The target is acyl-[acyl-carrier-protein]--UDP-N-acetylglucosamine O-acyltransferase from the spotted fever group, possibly just one domain of it: MKVYDSVKCNVVFGSAISNIQLGNLEEAEKNIQMMEDMFNQNLVDQTDIATIYYAKAKLFNIQGKNYEALRRIDDTINACIENGMKPQDLFLTGSYFIKLDVLNNLKKHQEALSLLE

The starting binder is a 122-residue nanobody: QVQLVESGGGLVQAGASLRLSCAASGSIKDGYIIREGWYRQAPGKQRELVAAIRTGGGSTNYADSVKGRFTISRDRAKNMVYLQMNSLKPEDTAVYYCNFVFREDGKRENSWGQGTQVTVSS

The predicted pose of the binder on its target:
């Protein structure tokens, strides 16, 4: 039935991001759960874990759950790097921007400035 | 937890082929696999890397002594990792171990199988 489906996972990811932007947070949670279910059933590439962590981080960020967002964006960055992404990749760059926003929300400005080293 | 069980070892003559299998079971709570690999340990020697395959990009790495003869592969749907060993030499005699490197709850972890004996007679 479902041998692969990184394309489907990416479509569900897009839905999660759109729902977050629209404030449909319950639907975003359902989208993220679907992605997790696909990942846990080995229906998608292991590298898709980064998109799942990213969506969770964005959801926590918009909810004002800054420590949870920080944990998940760190998970995102680690997964991206361990999957071979380079600093110029837009997804990794975007992840660093989310981390900067979360650190500023936590009043961790010195840590945020050091992130660009 | 990830548990690994190897199979497919045995006694063969030089020049023969063997295929090792590694069955993975259990689950990774809040994490992902980074790398799957095979190591070996001959009597009186240190454990050495034989072959590894990275989750991201699928790149492979082989010990110089096995390049061109051994092939690592995986089947994600079956949670299996394989080592195809061709043109076996007596120097390949060792206990072969499956290894997974993964993250769980933010931390890097290792899991090892119990090993399978490969003996290559001249």
């Amino acid at each position: 039935m479902k041998v692969y489906d990184s394309v489907k996972c990416n479509v569900v990811f897009g839905s999660a991001i759109s729902n977050i932007q629209l404030g449909n947070l319950e639907e975003a949670e359902k989208n993220i759960q679907m992605m997790e279910d696909m990942f846990n059933q080995n229906l998608v590439d292991q590298t898709d874990i980064a998109t799942i962590y990213y969506a969770k981080a964005k959801l926590f960020n918009i909810q004002g759950k800054n420590y949870e967002a920080l944990r998940r964006i760190d998970d995102t960055i680690n997964a991206c790097i361990e999957n071979g992404m380079k600093p110029q990749d837009l997804f990794l760059t975007g992840s660093y921007f989310i981390k900067l926003d979360v650190l500023n929300n936590l009043k961790k400005h010195q840590e945020a400035l050091s992130l660009l080293e | 937890q990830v548990q690994l069980v190897e199979s497919g070892g045995g006694l063969v003559q030089a020049g023969a082929s063997l295929r090792l299998s590694c069955a993975a079971s259990g689950s990774i709570k809040d994490g992902y696999i980074i790398r799957e690999g095979w190591y070996r340990q001959a009597p009186g020697k240190q454990r050495e890397l034989v072959a590894a395959i990275r989750t991201g990009g699928g790149s492979t790495n082989y010990a110089d002594s096995v390049k061109g003869r051994f092939t690592i592969s995986r089947d994600r749907a079956k949670n299996m990792v394989y080592l195809q060993m061709n043109s076996l030499k007596p120097e390949d005699t060792a206990v072969y171990y499956c290894n997974f490197v993964f993250r769980e709850d933010g931390k890097r972890e290792n899991s090892w199988g119990q090993g399978t004996q490969v003996t290559v007679s001249s």

The site is helical. It combines a largely hydrophobic patch (F39, I49, I52, Y53), a charged cluster (R71, R72, D75) and polar residues such as Q46, E82 and N83. The nanobody initially meets it mainly through CDR1 and CDR3, with smaller contacts from CDR2 and the framework. Residues are numbered sequentially along each chain, not by an antibody scheme.

Every structure and outcome here comes from a prediction model, and no binding has been measured.

## Variant 1: I33V and R103K

The binder's I33, in CDR1, grazes target Q46, while R103, in CDR3, packs against target E82 and forms a salt bridge with it. Shortening the first and changing the second to lysine is predicted to destabilize the complex severely. The model finds no reliable pose, so the starting design stays. Lysine keeps the charge but lacks arginine's flat guanidinium group, which may matter, although either mutation could be responsible.

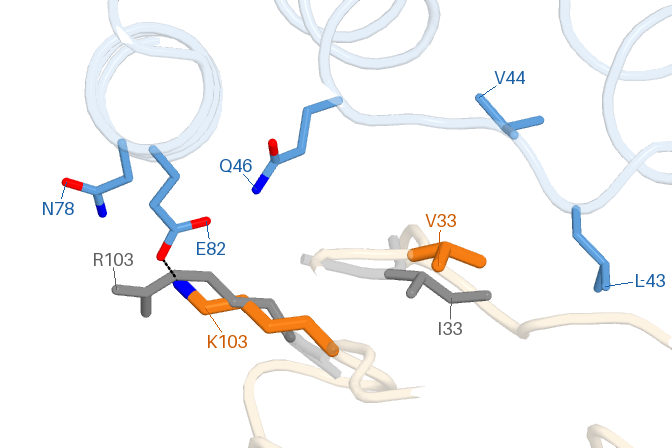
R103K and I33V near target Q46, N78 and E82, with old side chains in gray, new ones in orange and target residues in blue. Each close-up shows one of several predicted models, with close polar atoms joined by dashes; some don't hold up in repeat predictions, and the text doesn't count them.

## Variant 2: R108S

R108, in the binder's CDR3, also forms a salt bridge with target E82. With serine in its place, the variant underperforms in silico, cannot be positioned with confidence and is dropped. Serine is short and neutral, so the lost charge pairing is the likely cause.

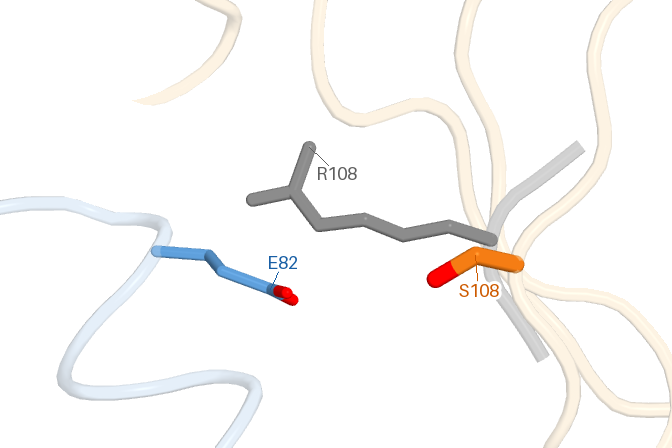
R108S beside target E82.

## Variant 3: T55W and G106S

In the binder, T55 of CDR2 rests against target Q46, and G106 of CDR3 only brushes R71 and D75. The double mutant is predicted to bind more tightly and becomes the best design so far.

W55 still packs on Q46, now joined by binder Y32, and S106 hydrogen-bonds to R71 and D75. A small hydroxyl can both donate and accept hydrogen bonds, which suits oppositely charged neighbours, while tryptophan offers a broad face for packing. Either or both may explain the gain.

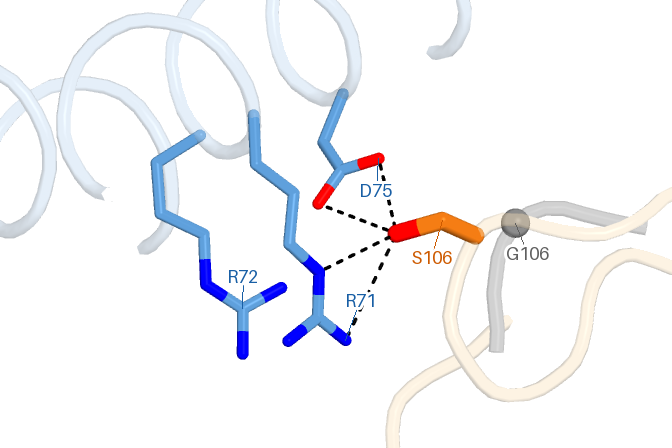
G106S beside target R71, R72 and D75.

## Variant 4: G31A and Y32W

Both mutations enlarge CDR1 residues. G31 lightly touches target F39, I49 and Y53. Y32 packs against Q46, I49, Y53 and A79, and hydrogen-bonds to E82 and the backbone of A79.

The variant falls far short of the best design so far in silico, with no dependable pose. Tryptophan lacks tyrosine's hydroxyl, and even alanine can restrict a loop that relies on glycine's flexibility, so both are plausible causes.

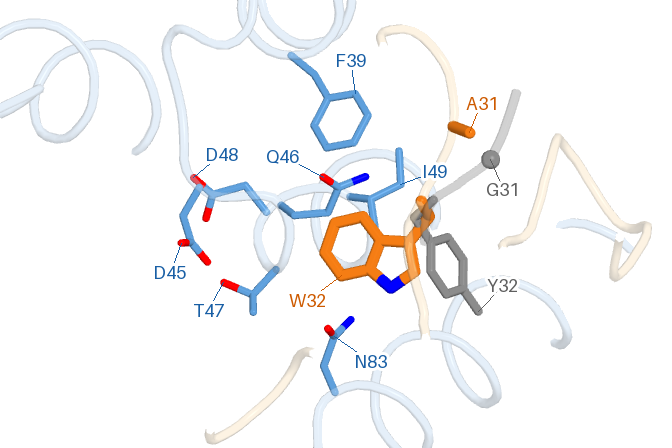
Y32W and G31A, overlaid on the earlier design's pose, near target F39, Q46, I49 and N83.

## Variant 5: D30W and G31Y

The binder's D30, in CDR1, hydrogen-bonds to target Y53 and forms salt bridges with R71 and R72, while G31 skims the hydrophobic patch. Making both aromatic is predicted to weaken binding greatly, and the placement becomes uncertain. Adjacent bulky rings may crowd the loop, especially where glycine stood, but the pair cannot show what position 30 alone tolerates.

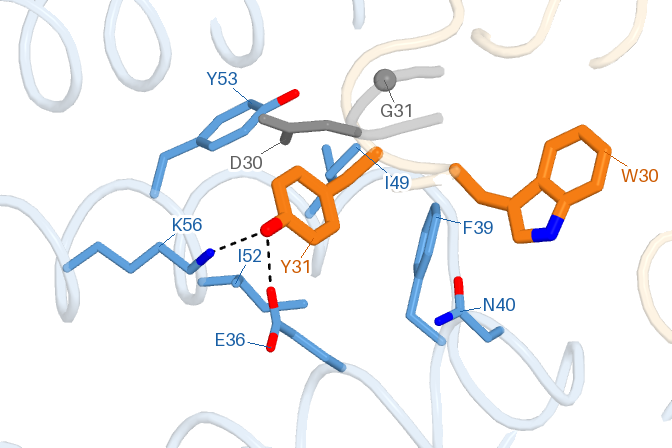
G31Y and D30W near target F39, I49, I52 and Y53.

## Variant 6: Y32I and R103Y

Binder Y32 supplies packing and hydrogen bonds around target A79. In the best design so far, R103 lies against N78 and E82 and pairs with the latter's charge. These mutations are predicted to destabilize the complex strongly, leaving no trustworthy pose. Isoleucine cannot make side-chain hydrogen bonds and tyrosine has no positive charge, so E82 probably loses support from both loops.

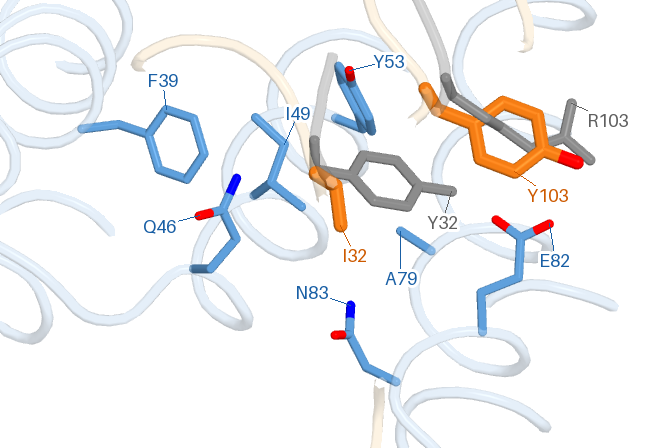
Y32I and R103Y, superimposed on the earlier design's pose, with target I49, Y53, A79 and E82.

## Variant 7: S106I

The binder's S106 hydrogen-bonds to target R71 and D75. Isoleucine here underperforms by a wide margin in silico, and the model no longer settles on a binding mode. This lone mutation suggests that a branched hydrocarbon is a poor match for charged groups that need polar partners or water.

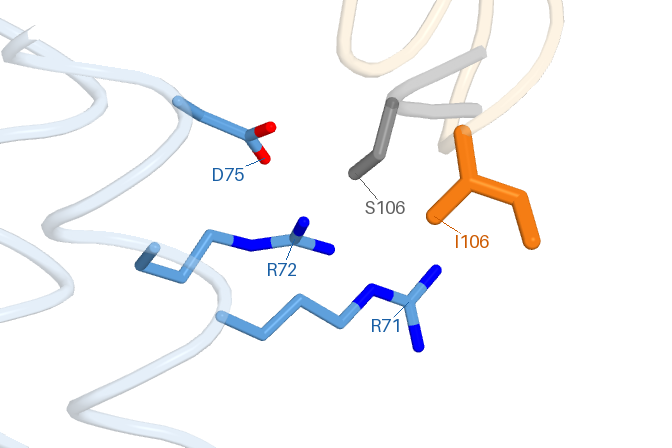
S106I next to target R71, R72 and D75.

## Variant 8: Y32V and S106R

This variant shrinks binder Y32, which spans target Q46, I49, Y53 and A79, and lengthens S106, the partner of R71 and D75. It is predicted to bind much more weakly and has no convincing pose. Valine probably leaves the tyrosine's space underfilled. Arginine could pair with D75, but may also be repelled by R71 and R72.

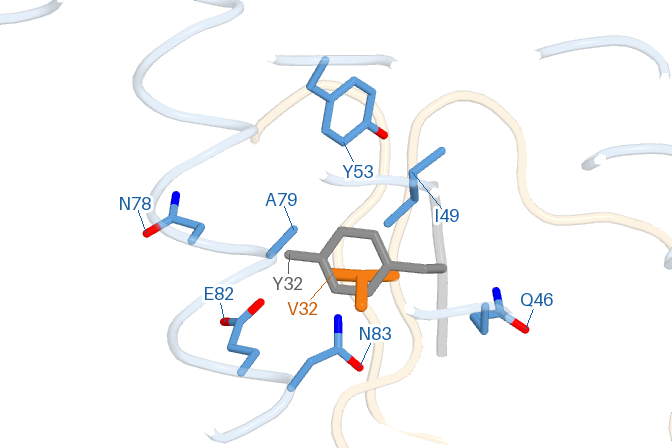
Y32V, laid onto the earlier design's pose, among target Q46, I49, Y53, A79 and E82.

## Variant 9: Y32W and R103K

Both binder residues engage target E82, Y32 through a hydrogen bond and R103 through a salt bridge. Their replacements keep the aromatic ring and the positive charge, respectively. The prediction is a much less stable complex of uncertain geometry. Precise shape may count for more than chemical class here, though the two effects cannot be separated.

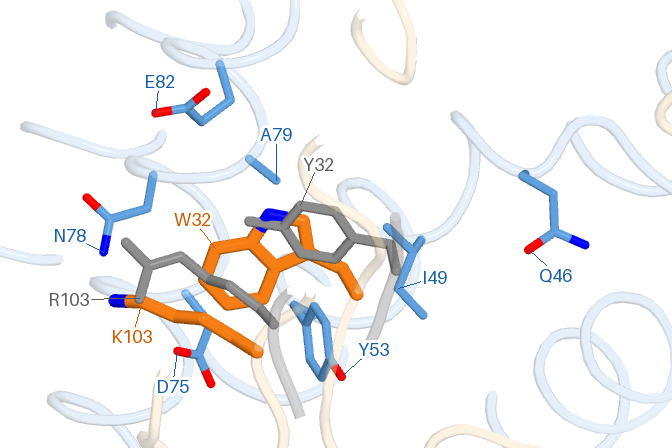
Y32W and R103K near target Y53, N78, A79 and E82.

## Variant 10: D30S and G31M

Binder D30 engages target Y53, R71 and R72, and G31 sits at the edge of F39, I49 and Y53. The variant underperforms heavily in silico and is not confidently docked. Serine gives up the salt bridges with little packing to offer in return, and methionine may not fit where glycine did.

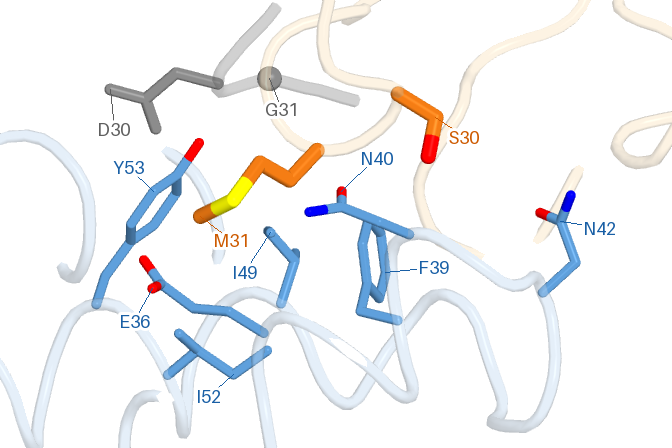
G31M and D30S near target F39, I49, I52 and Y53.

## Variant 11: S106Y

Tyrosine retains a hydroxyl like the one binder S106 offers to target R71 and D75. The mutation is predicted to destabilize the complex greatly, with no clear pose. The ring carries that hydroxyl much farther from the backbone. Together with S106I, this suggests that position 106 has little room for bulk.

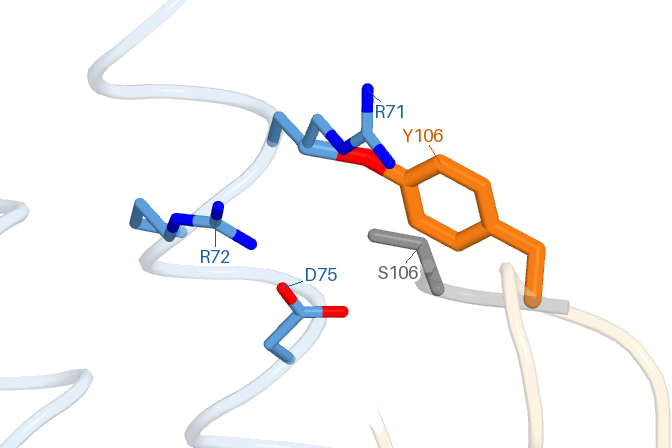
S106Y beside target R71, R72 and D75.

## Variant 12: D30A and R103T

These mutations neutralize binder D30, which pairs with target R71 and R72, and R103, which pairs with E82. Predicted binding is far weaker, and the nanobody's position is unresolved. The likely reason is that salt bridges disappear from both loops, and the small replacements add little in exchange.

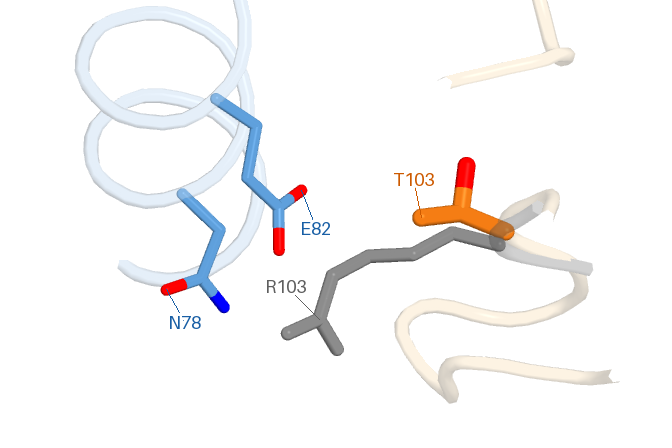
R103T, overlaid on the earlier design's pose, near target N78 and E82.

## Variant 13: W55S and E109K

The binder's W55 packs on target Q46, whereas E109, in CDR3, has no persistent target contact. This pair underperforms severely in silico and yields no credible pose. Losing the ring probably costs packing, but the charge reversal at 109 could also disturb CDR3 indirectly.

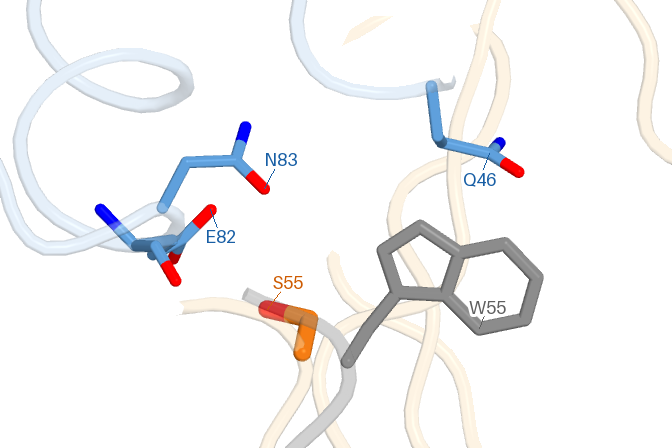
W55S, placed on the earlier design's pose, with target Q46, E82 and N83.

## Variant 14: Y32W and I34P

In CDR1, binder Y32 hydrogen-bonds to target A79 and E82, and I34 packs against E82. The mutations are predicted to destabilize the complex markedly, and no pose is reliable. Proline may distort the loop by restricting its backbone. However, every variant carrying Y32W has fared badly, so the proline need not be the cause.

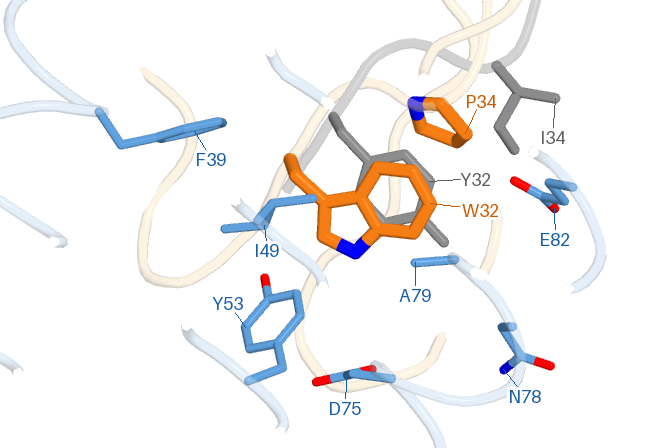
Y32W and I34P near target I49, Y53, A79 and E82.

## Variant 15: D30N and R103G

Asparagine keeps the shape of binder D30 without the charge that attracts target R71 and R72. Glycine removes the R103 side chain from N78 and E82. The variant is predicted to bind far more weakly, with its placement in doubt. As with D30A and R103T, salt bridges are probably lost without compensation.

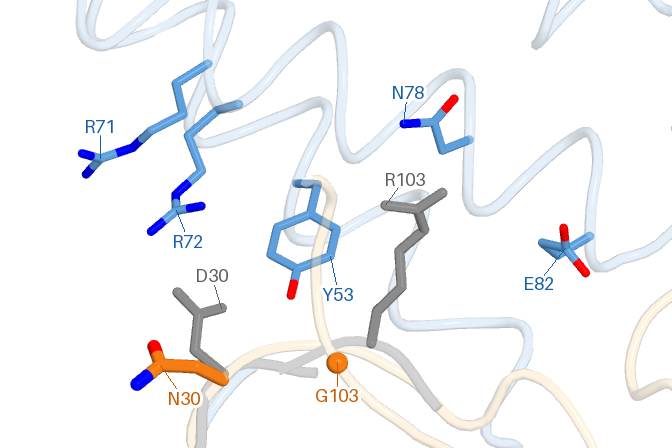
D30N and R103G with target Y53, R71, R72, N78 and E82.

## Variant 16: G56T

The binder's G56, in CDR2, makes only glancing contact with target N83. Threonine here is predicted to stabilize the complex, and the mutation is carried forward alongside T55W and G106S.

T56 packs against T47 and N83 and hydrogen-bonds to N83, although binder Y32 stops packing on Y53. Threonine's methyl and hydroxyl groups seem well suited to filling a small polar gap. As the only mutation, G56T can take the credit.

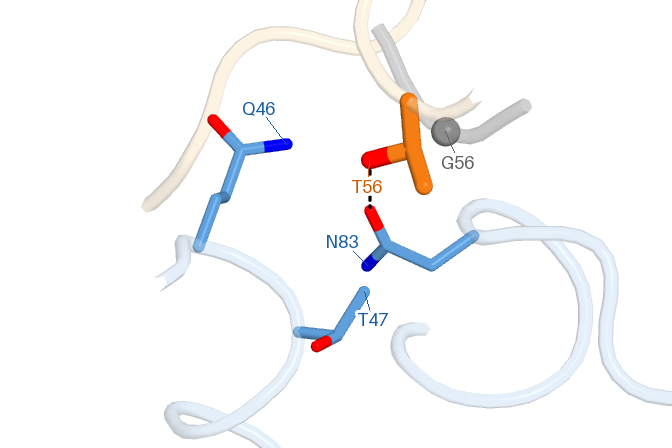
G56T beside target Q46, T47 and N83.

## Variant 17: D30F and E104D

Binder D30 still hydrogen-bonds to target Y53 and pairs with R71 and R72, while E104, in CDR3, makes no lasting target contact. The variant outperforms its parent in silico and becomes the best design so far.

F30 packs against E36, F39, I49, I52 and Y53. Binder D105, which paired with R71 in the starting design, gains a hydrogen bond to Y53 and a salt bridge with R72, though it also comes close to the like-charged D75. R103 loses its packing on E82 but keeps the salt bridge.

Phenylalanine thus appears to cover the hydrophobic patch while D105 takes over the old aspartate's partners. D104 still has no steady contact, but an indirect contribution is possible. The earlier position 30 variants all altered G31 or R103 too, so their losses may have arisen there.

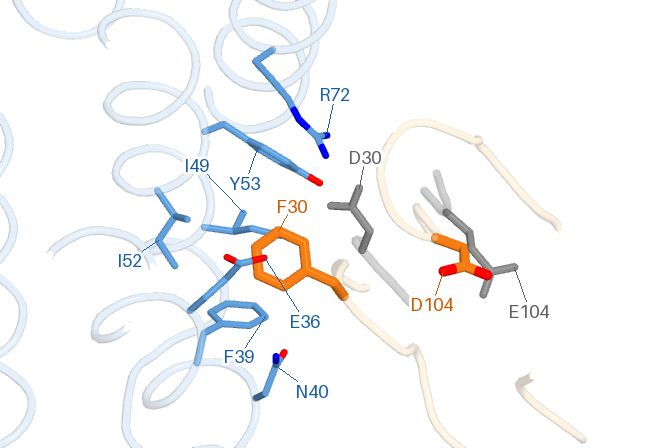
D30F and E104D with target E36, F39, I49, I52, Y53 and R72.

## Variant 18: Y32I and T56P

Binder Y32 now packs against target Q46, I49, A79 and E82, retaining its hydrogen bonds, and T56 contacts T47 and N83. Replacing them is predicted to weaken binding sharply, and no well-defined pose emerges. Both hydroxyls are lost, probably along with the hydrogen bonds to A79, E82 and N83, and proline may strain CDR2.

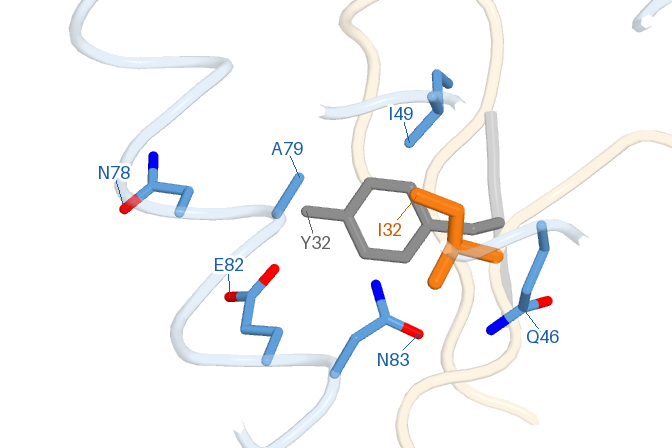
Y32I, superimposed on the earlier design's pose, near target Q46, I49, A79 and E82.

## What this target wants

The overall best is variant 17, which carries D30F, T55W, G56T, E104D and G106S. It far outperforms the starting design in silico, and its interface is modelled with confidence.

Its sequence is: QVQLVESGGGLVQAGASLRLSCAASGSIKFGYIIREGWYRQAPGKQRELVAAIRWTGGSTNYADSVKGRFTISRDRAKNMVYLQMNSLKPEDTAVYYCNFVFRDDSKRENSWGQGTQVTVSS

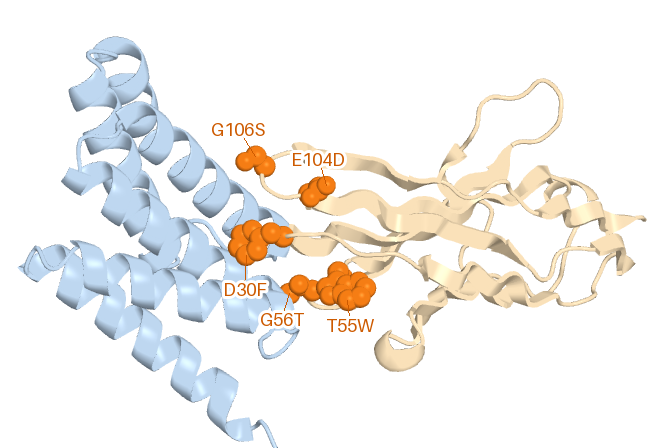
The whole final complex, with the target in pale blue, the binder in pale orange and side chains that differ from the start as orange spheres.

In CDR1, the predictions favor phenylalanine at binder position 30 against the hydrophobic patch, glycine at 31, and tyrosine at 32 to combine packing with hydrogen bonds to target A79 and E82. I33 adds a backbone hydrogen bond to Q46, and I34 packs on E82. In CDR2, they favor a broad ring at 55, where tryptophan packs on and hydrogen-bonds to Q46, and a compact polar residue at 56 for T47 and N83.

In CDR3, the favored pattern is arginine at 103 and 108 facing target E82, aspartate at 105 facing Y53, R71 and R72, and serine at 106 between R71 and D75.

The clearest predicted penalties, each shown by a single mutation, come from bulk at 106 and from losing the arginine at 108. Every variant that replaces G31, Y32 or R103, or introduces a proline, also fares poorly. Those changes always come paired with another, so the case for avoiding each one is less direct.